A protein surface that mixes exposed hydrocarbon with charged groups poses two problems at once: a binder must cover the nonpolar parts, and it must offer partners to the polar groups it takes out of water. Here the surface belongs to an excisionase-family DNA binding domain protein from Actinomycetes, and the binder is an antibody Fv. All structures and binding effects are computed, not measured.

Target sequence: MTIAHPNTAQRPGDPRAAAPRQAERLMTPGQVAALFNVNPKTVTRWAGAGLLGSVRTPGGHRRFRASEVFALLNQNTTQ

Starting design: VH: QVQLVQSGAEVKKPGSSVKVSCKASGGTFSRSFFNWVRQAPGQGLEWMGGIFPLTGGKNYAQKFQGRVTITADKSTSTAYMELSSLRSEDTAVYYCARGLDEDYVFFFTMIVWGQGTTVTVSS VL: QSVLTQPPSASGTPGQRVTISCSGSSSNIGDFSVNWYQQLPGTAPKLLIYDNNERPSGVPDRFSGSKSGTSASLAISGLQSEDEADYYCAADDDDIVGWVFGGGIKLTVL

The predicted pose of the binder on its target:
């Protein structure tokens, strides 16, 4: 059973002091693509198709919430 | 405790290749992102690329595209960086560095560093 | 030429407060958190500040970070001789999956 909590990490080597309130980390299409070993354009197509939620910067660049990305990654792996 | 131990110093001739190893202990190797960073004598830090061992997904800095190959061996918990067609300006200390597995803040962050591997390219 | 711009050096005397600057663009510092690394002579870099202004466990509170627009700053109050080191700012970049660094700033204490 995997327990994921987007705002708390209790792992070896974690440099954080007490579990403080954290801003949501955003990822680029390229960063997401590296996780899934796919082309960044594939990640953009996933966002356009609604398969992975995204937000846009004021300049119109897509960003992805890390918690949603890792949730998707874990959904597609047994580990 | 998480630790990265790199292979020893190398002396290479121009035109050859070098392969540096980075063995991880502690933590989860396959689910951590590994970075390679170099530093020429008296110069700053330069990111070269990185790999996510679970999927084999990797990215290279454009400057090194075509000369660098980054790999990972999950069975030995070891990441590798190979740089080909070496030139004297490739003389540097090469570091591996990693983040924390599935950490929303620290996944791509370079938190744990290896000790560095000095590569000297001379005729 | 580094992607992020830092002055090449800075100096201060013990007890002073010094501020180290880092300049980027909308594609890096503008959209992403800034980290700071300290590198003592002959050692690997060490994470000093993450997420613009957060200190890892074991980093004294006299180190503080801030970010405004496309620029970032590291402040060191109560300067000590052991703070003599190179300091690098770093950020993700929209067009690069990995890190872009400043050129580093050599801080001399005395």

The prefixes H: and L: mark the binder's heavy and light chains, and unprefixed residues are the target's. Numbering runs sequentially along each chain.

In the starting model, H:Phe52, H:Phe107 and H:Phe108 cover a nonpolar patch formed by Met27, Leu35, Phe70 and Leu73, while aspartates on both chains pair with target arginines. Each step alters the running best, initially this design, and is judged against it.

Step 1 makes the replacements H:R31G and H:L100I, after which the binder is predicted to show a loss in affinity. H:Arg31 in CDR-H1 hydrogen-bonds to Asn74, and H:Leu100 in CDR-H3 lies against Gly13 and Asp14. Glycine removes a side chain and isoleucine moves a branch point, but the variant cannot be placed reliably, so either could be responsible.

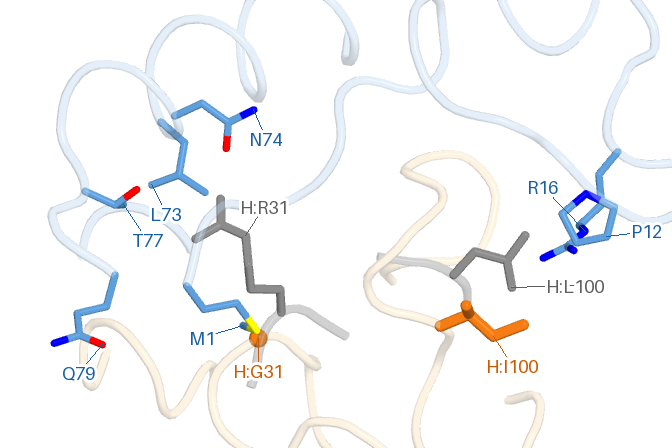
H:R31G and H:L100I, with old side chains in gray, new ones in orange, and target residues including Pro12, Arg16 and Asn74 in blue. These views use one predicted model apiece and draw its polar contacts as dashes; the description keeps to bonds found in a majority of the models.

Step 2, combining H:E102R, H:Y104F and L:P56L, is a predicted setback. H:Glu102 hydrogen-bonds to Asn74, H:Tyr104 rests on Ser67 and Phe70, and L:Pro56 meets Pro15. The variant reverses a charge, removes a hydroxyl and loosens a backbone all at once, and no dependable structure emerges to separate these effects.

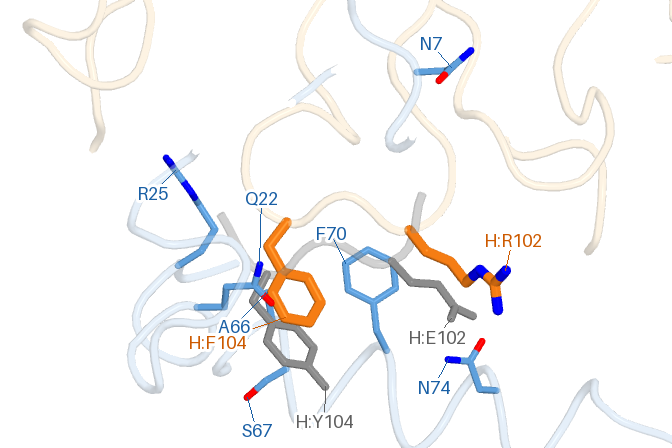
H:E102R and H:Y104F, with target residues including Ser67, Phe70 and Asn74.

Following H:T55N and L:Y50R in step 3, the binder is expected to bind more weakly. H:Thr55 in CDR-H2 touches Leu35 and hydrogen-bonds to its backbone, while the framework residue L:Tyr50 lies against Arg16. A second arginine there might be repelled, although the variant's binding geometry is uncertain. The starting design remains the running best.

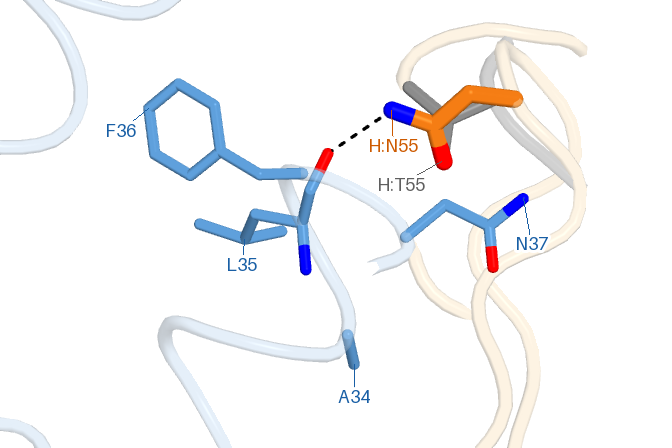
H:T55N beside target residues Ala34, Leu35, Phe36 and Asn37.

After H:R31Y, H:F106P and L:D31E in step 4, the binder shows a computed gain in affinity. H:Tyr31 keeps the hydrogen bond to Asn74 and adds packing against Phe70 and Asn74, as suits a ring with a polar tip. H:Pro106 rests on Arg25, whereas the phenylalanine lay on Pro15 and Arg16, and L:Glu31 preserves the salt bridge to Arg63.

The binder also shifts, giving up contacts with Pro12, Gly13 and Asp14 as the CDR-H3 backbone gains hydrogen bonds to Gln22 and Arg25. No single replacement can take the credit, and all three are carried forward.

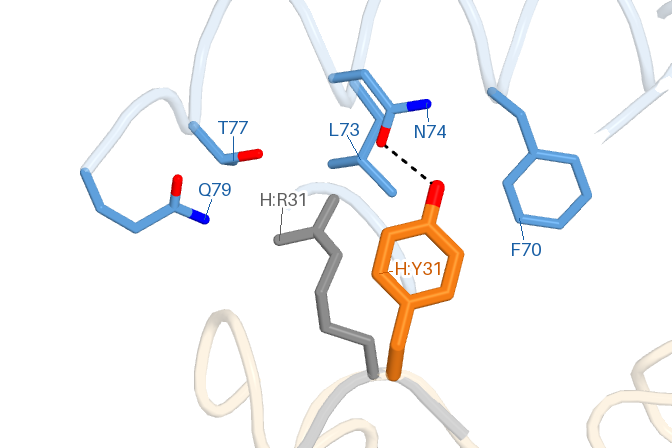
H:R31Y, with target residues including Phe70, Leu73 and Asn74.

Step 5, L:D92W, is predicted to be a large setback. L:Asp92 in CDR-L3 hydrogen-bonds to Gln31. A bulky indole may be hard to fit into the loop as it stands, but the modelled complex is too uncertain to show this.

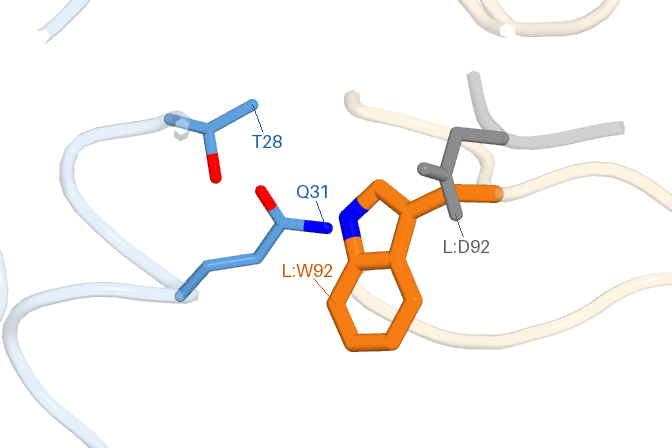
L:D92W beside target residues Thr28 and Gln31.

Following L:F32L in step 6, the binder is predicted to bind much more strongly. This CDR-L1 position touches Thr28 and Arg63 with either side chain, so its own contacts do not explain the gain. Its neighbor L:Glu31 trades the Arg63 salt bridge for contact with Thr57 and a hydrogen bond to the Gly59 backbone, while CDR-H2 loses some contact with Leu35 and Gly30. The smaller leucine may let CDR-L1 settle more comfortably, and it joins the running best.

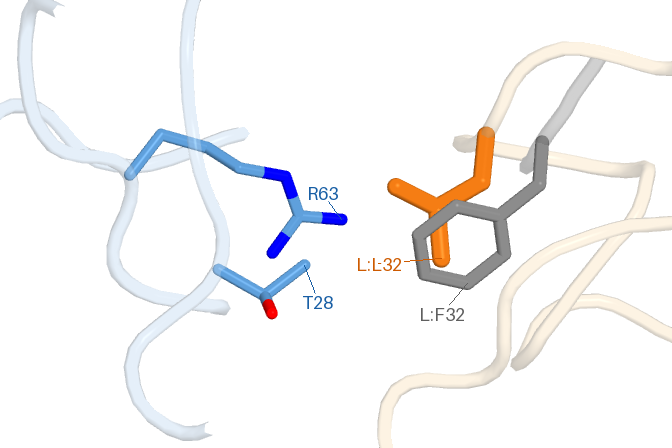
L:F32L beside target residues Thr28 and Arg63.

After L:D92W is tried on this new background in step 7, the binder shows a large computed loss in affinity. Tryptophan lies against Gln31 but lacks the aspartate's hydrogen bond. The binder moves, gaining light-chain contacts with Thr28 and Arg63 while H:Tyr31 loses its packing on Ile3 and Asn74. Making room for the ring appears to carry a cost elsewhere.

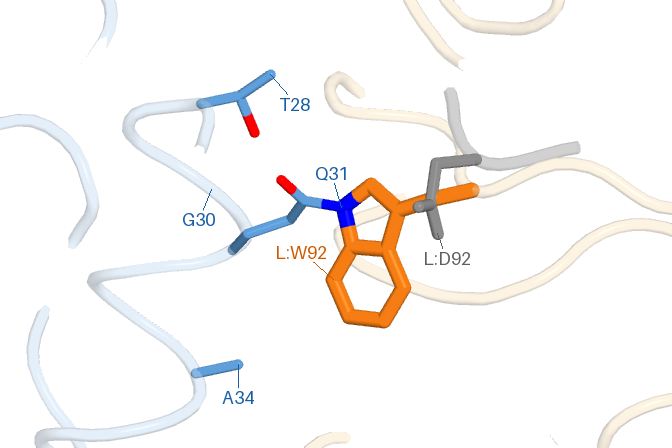
L:D92W near target residues Thr28, Gly30 and Gln31, with the old binder superimposed on the new pose.

Step 8, L:V97D, is expected to be a large setback. L:Val97 in CDR-L3 has no persistent contact with the target, whereas aspartate reaches Gly30. The binder shifts, however, and the backbone hydrogen bonds from H:Asp103 to Gln22 and from H:Tyr104 to Arg25 disappear. These losses plausibly outweigh the new contact.

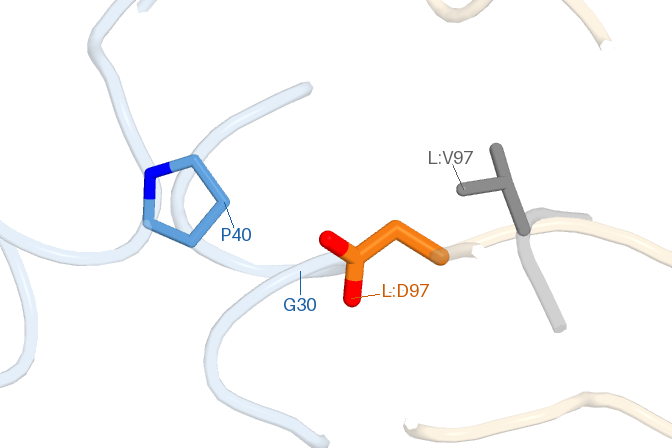
L:V97D with target residues Gly30 and Pro40.

Following H:Y31H, L:Y50F and L:D94E in step 9, the modelled binder binds more weakly. H:His31 touches Met1 and Ile3 but lacks the tyrosine's contacts with Phe70, Leu73 and Asn74. L:Phe50 still only grazes Arg25, and L:Glu94 retains His61 and Arg63 as partners. The contacts point toward the histidine, though its effect is not isolated.

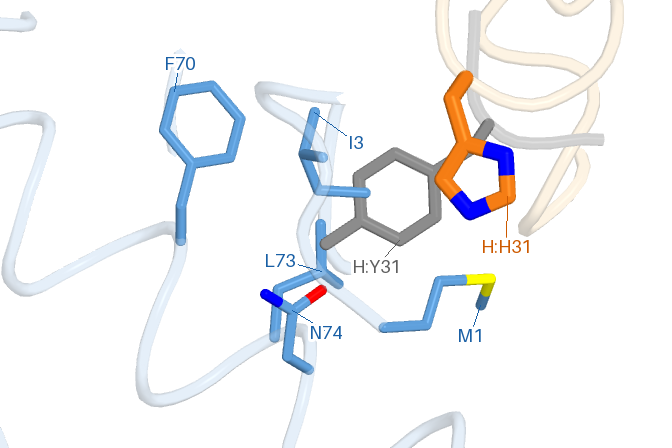
H:Y31H with target residues Met1, Ile3, Phe70, Leu73 and Asn74.

After H:T55F and L:D94Y in step 10, the binder is predicted to show a large loss in affinity. H:Thr55 hydrogen-bonds to the Leu35 backbone, and L:Asp94 touches His61 and pairs with Arg63. Phenylalanine cannot supply that hydrogen bond, nor tyrosine that charge. Either deficit could matter, but the variant has no well-defined placement.

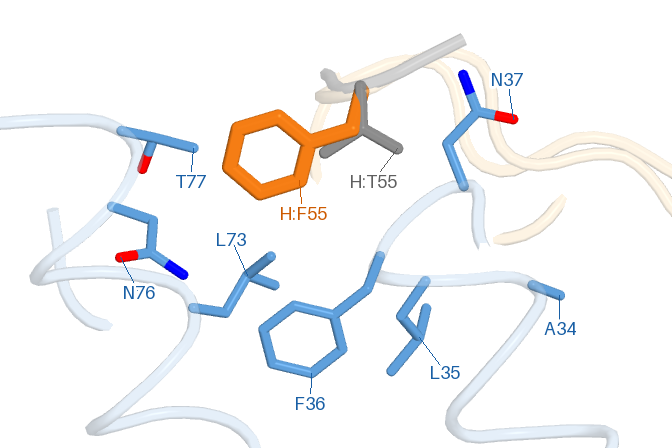
H:T55F near target residues Leu35 and Asn37, with the variant superimposed on the earlier design's pose.

Step 11, combining L:D92W and L:V97D, is a predicted improvement. L:Trp92 gives up the hydrogen bond to Gln31, forms one to Thr28 and packs against both residues. L:Asp97 reaches Gly30, which the valine did not. H:Thr55 regains its packing on Leu35, while H:Tyr104 leaves Arg16.

On this same background, each replacement alone displaces the binder and is strongly disfavored, yet together they leave it in place. One possible reading is that each changes how CDR-L3 accommodates the other. Effects within a loop need not add, and both replacements are carried forward.

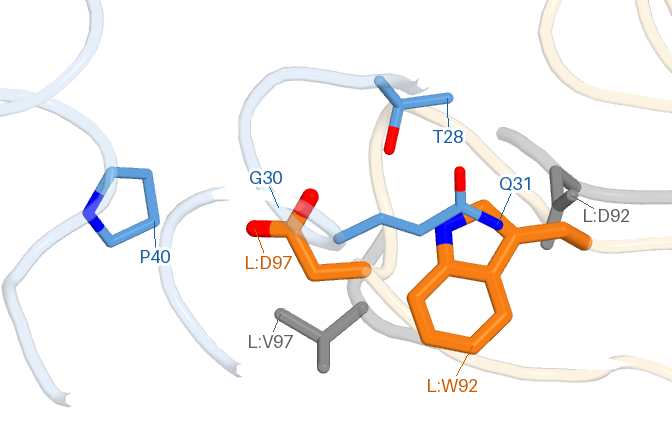
L:D92W and L:V97D with target residues Thr28, Gly30, Gln31 and Pro40.

Following H:F108L in step 12, the binder is expected to bind much more weakly. H:Phe108 in CDR-H3 spans Met27, Gln31 and Leu35, and the leucine variant yields no trustworthy complex. Since leucine is also nonpolar, this single replacement suggests that the patch needs the size or flat shape of the ring.

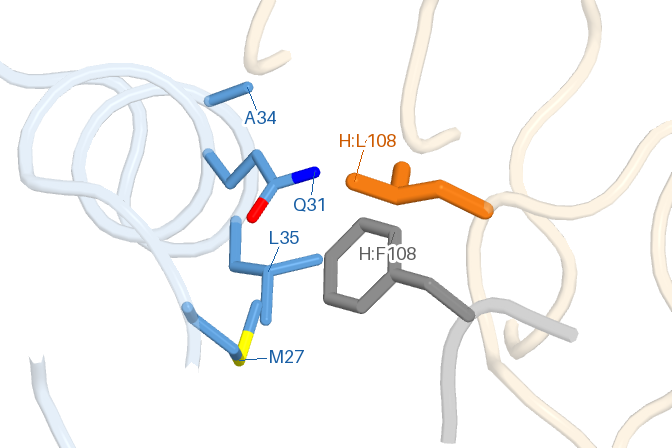
H:F108L with target residues Met27, Gln31, Ala34 and Leu35.

After H:D103P, H:P106G and H:I111D in step 13, the binder shows a computed loss in affinity. H:Asp103 forms a salt bridge with Arg21 and hydrogen-bonds to the Gln22 backbone. Proline, with neither a charge nor a backbone NH, lies against Phe70 in a shifted complex. H:Gly106 loses the contact with Arg25, and H:Asp111 loses a marginal one with Met1. Neighboring backbone bonds to Gln22 also go, suggesting that the loop has slipped out of register.

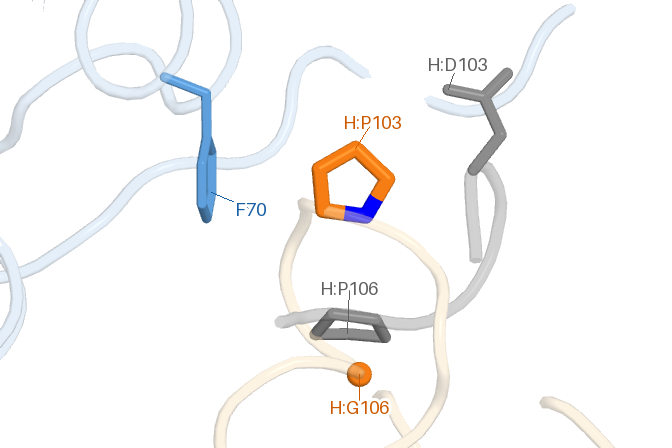
H:D103P and H:P106G with target residue Phe70, the old binder superimposed on the new pose.

Step 14, H:Y31I with H:G56N, is predicted to be a large setback. Isoleucine keeps none of the tyrosine's contacts with Phe70, Leu73 and Asn74, while H:Asn56, like the glycine, only brushes Asn37. CDR-H3 also loses contacts with Arg21 and Gln22. The missing tyrosine is a plausible cause, though replacing a loop glycine may contribute.

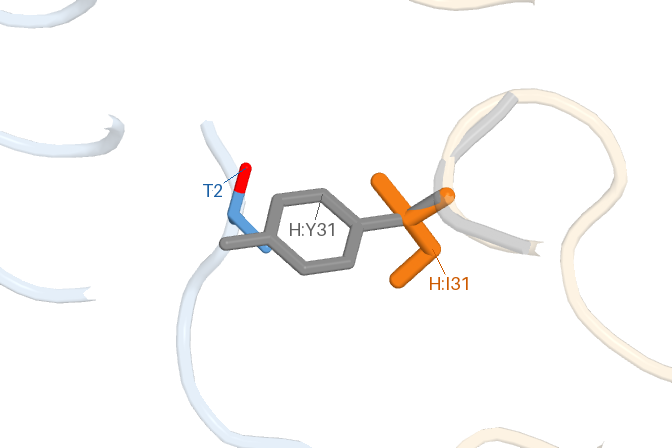
H:Y31I with target residue Thr2, the old binder superimposed on the new pose.

Following H:Y31H, H:Y104N and L:E54Q in step 15, the binder is predicted to bind more weakly. H:His31 lets go of Phe70, Leu73 and Asn74, and L:Gln54 loses a faint contact with Ala19. H:Asn104 keeps the backbone hydrogen bond to Arg25 but not the ring's packing on His5, Ala19 and Arg21. A main-chain bond can thus survive a replacement that strips away side-chain contacts.

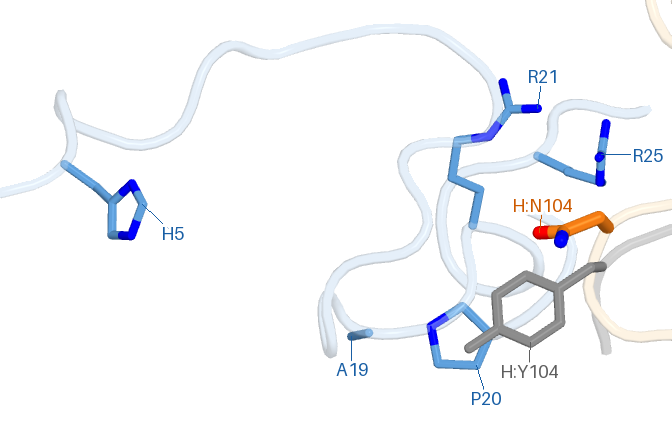
H:Y104N, with target residues including His5, Ala19, Arg21 and Arg25.

After H:G57Q in step 16, the binder is expected to show a large loss in affinity. H:Gly57 in CDR-H2 only skims Ala34 and Asn37, and the variant cannot be positioned with confidence, so contacts explain little. There may be no room for glutamine, or the loop may need backbone angles that favor glycine.

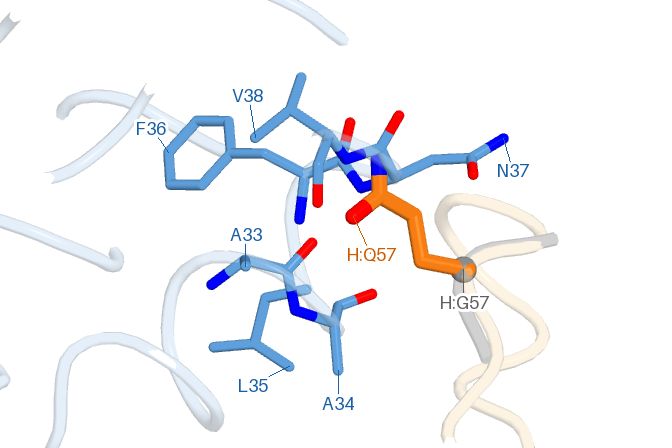
H:G57Q near target residues Ala34 and Asn37, with the variant superimposed on the earlier design's pose.

Step 17, combining H:N59Y, H:P106S and H:F108S, is a large predicted setback. H:Asn59 lies at the fringe near Gly30 and Ala34, H:Pro106 rests on Arg25, and H:Phe108 covers Met27, Gln31 and Leu35. No reliable complex results. Losing the phenylalanine could be enough, as step 12 suggests, but the other replacements may add to the cost.

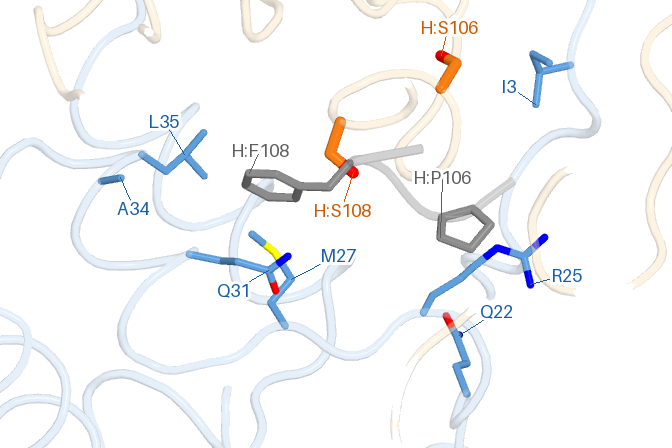
H:P106S and H:F108S, with target residues including Arg25, Met27, Gln31 and Leu35.

The best design overall is that of step 11, which carries H:R31Y, H:F106P, L:D31E, L:F32L, L:D92W and L:V97D. It is predicted to bind much more strongly than the starting design, and its interface is modelled with confidence.

Final design: VH: QVQLVQSGAEVKKPGSSVKVSCKASGGTFSYSFFNWVRQAPGQGLEWMGGIFPLTGGKNYAQKFQGRVTITADKSTSTAYMELSSLRSEDTAVYYCARGLDEDYVPFFTMIVWGQGTTVTVSS VL: QSVLTQPPSASGTPGQRVTISCSGSSSNIGELSVNWYQQLPGTAPKLLIYDNNERPSGVPDRFSGSKSGTSASLAISGLQSEDEADYYCAAWDDDIDGWVFGGGIKLTVL

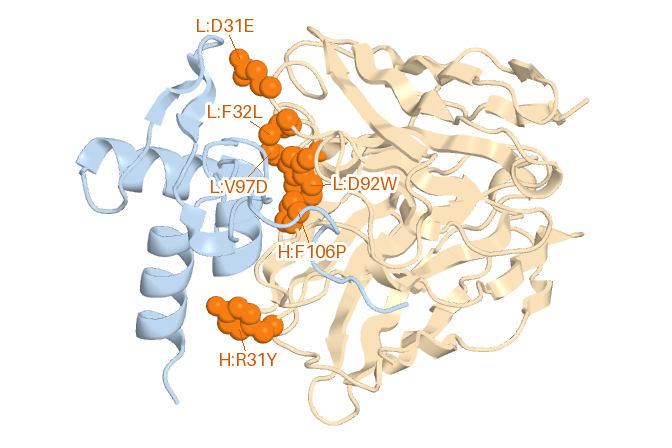
The whole final complex, with the target in pale blue, the binder in pale orange and the side chains that differ from the start as orange spheres.

Against this target, the predictions favor aromatic cover for Met27, Leu35, Phe70 and Leu73, supplied by H:Phe52, H:Phe107 and H:Phe108, with the most direct evidence for H:Phe108. At the edge of that patch they favor H:Tyr31, which both packs and hydrogen-bonds to Asn74, although it is never varied alone. CDR-H3 holds Gln22 and Arg25 largely through its backbone, supported by an acid at H:103 facing Arg21, a ring at H:104 and proline at H:106. In CDR-H2, the favored residues are small: a hydrogen-bonding threonine at H:55 and glycine at H:57.

On the light chain, the predictions favor acids at L:31 and L:94 near Arg63, leucine over phenylalanine at L:32 beside Thr28, and L:Trp92 together with L:Asp97. They argue against introducing either member of that pair alone, shrinking H:Phe108, enlarging H:Gly57, or making replacements that pull the CDR-H3 backbone away from its partners.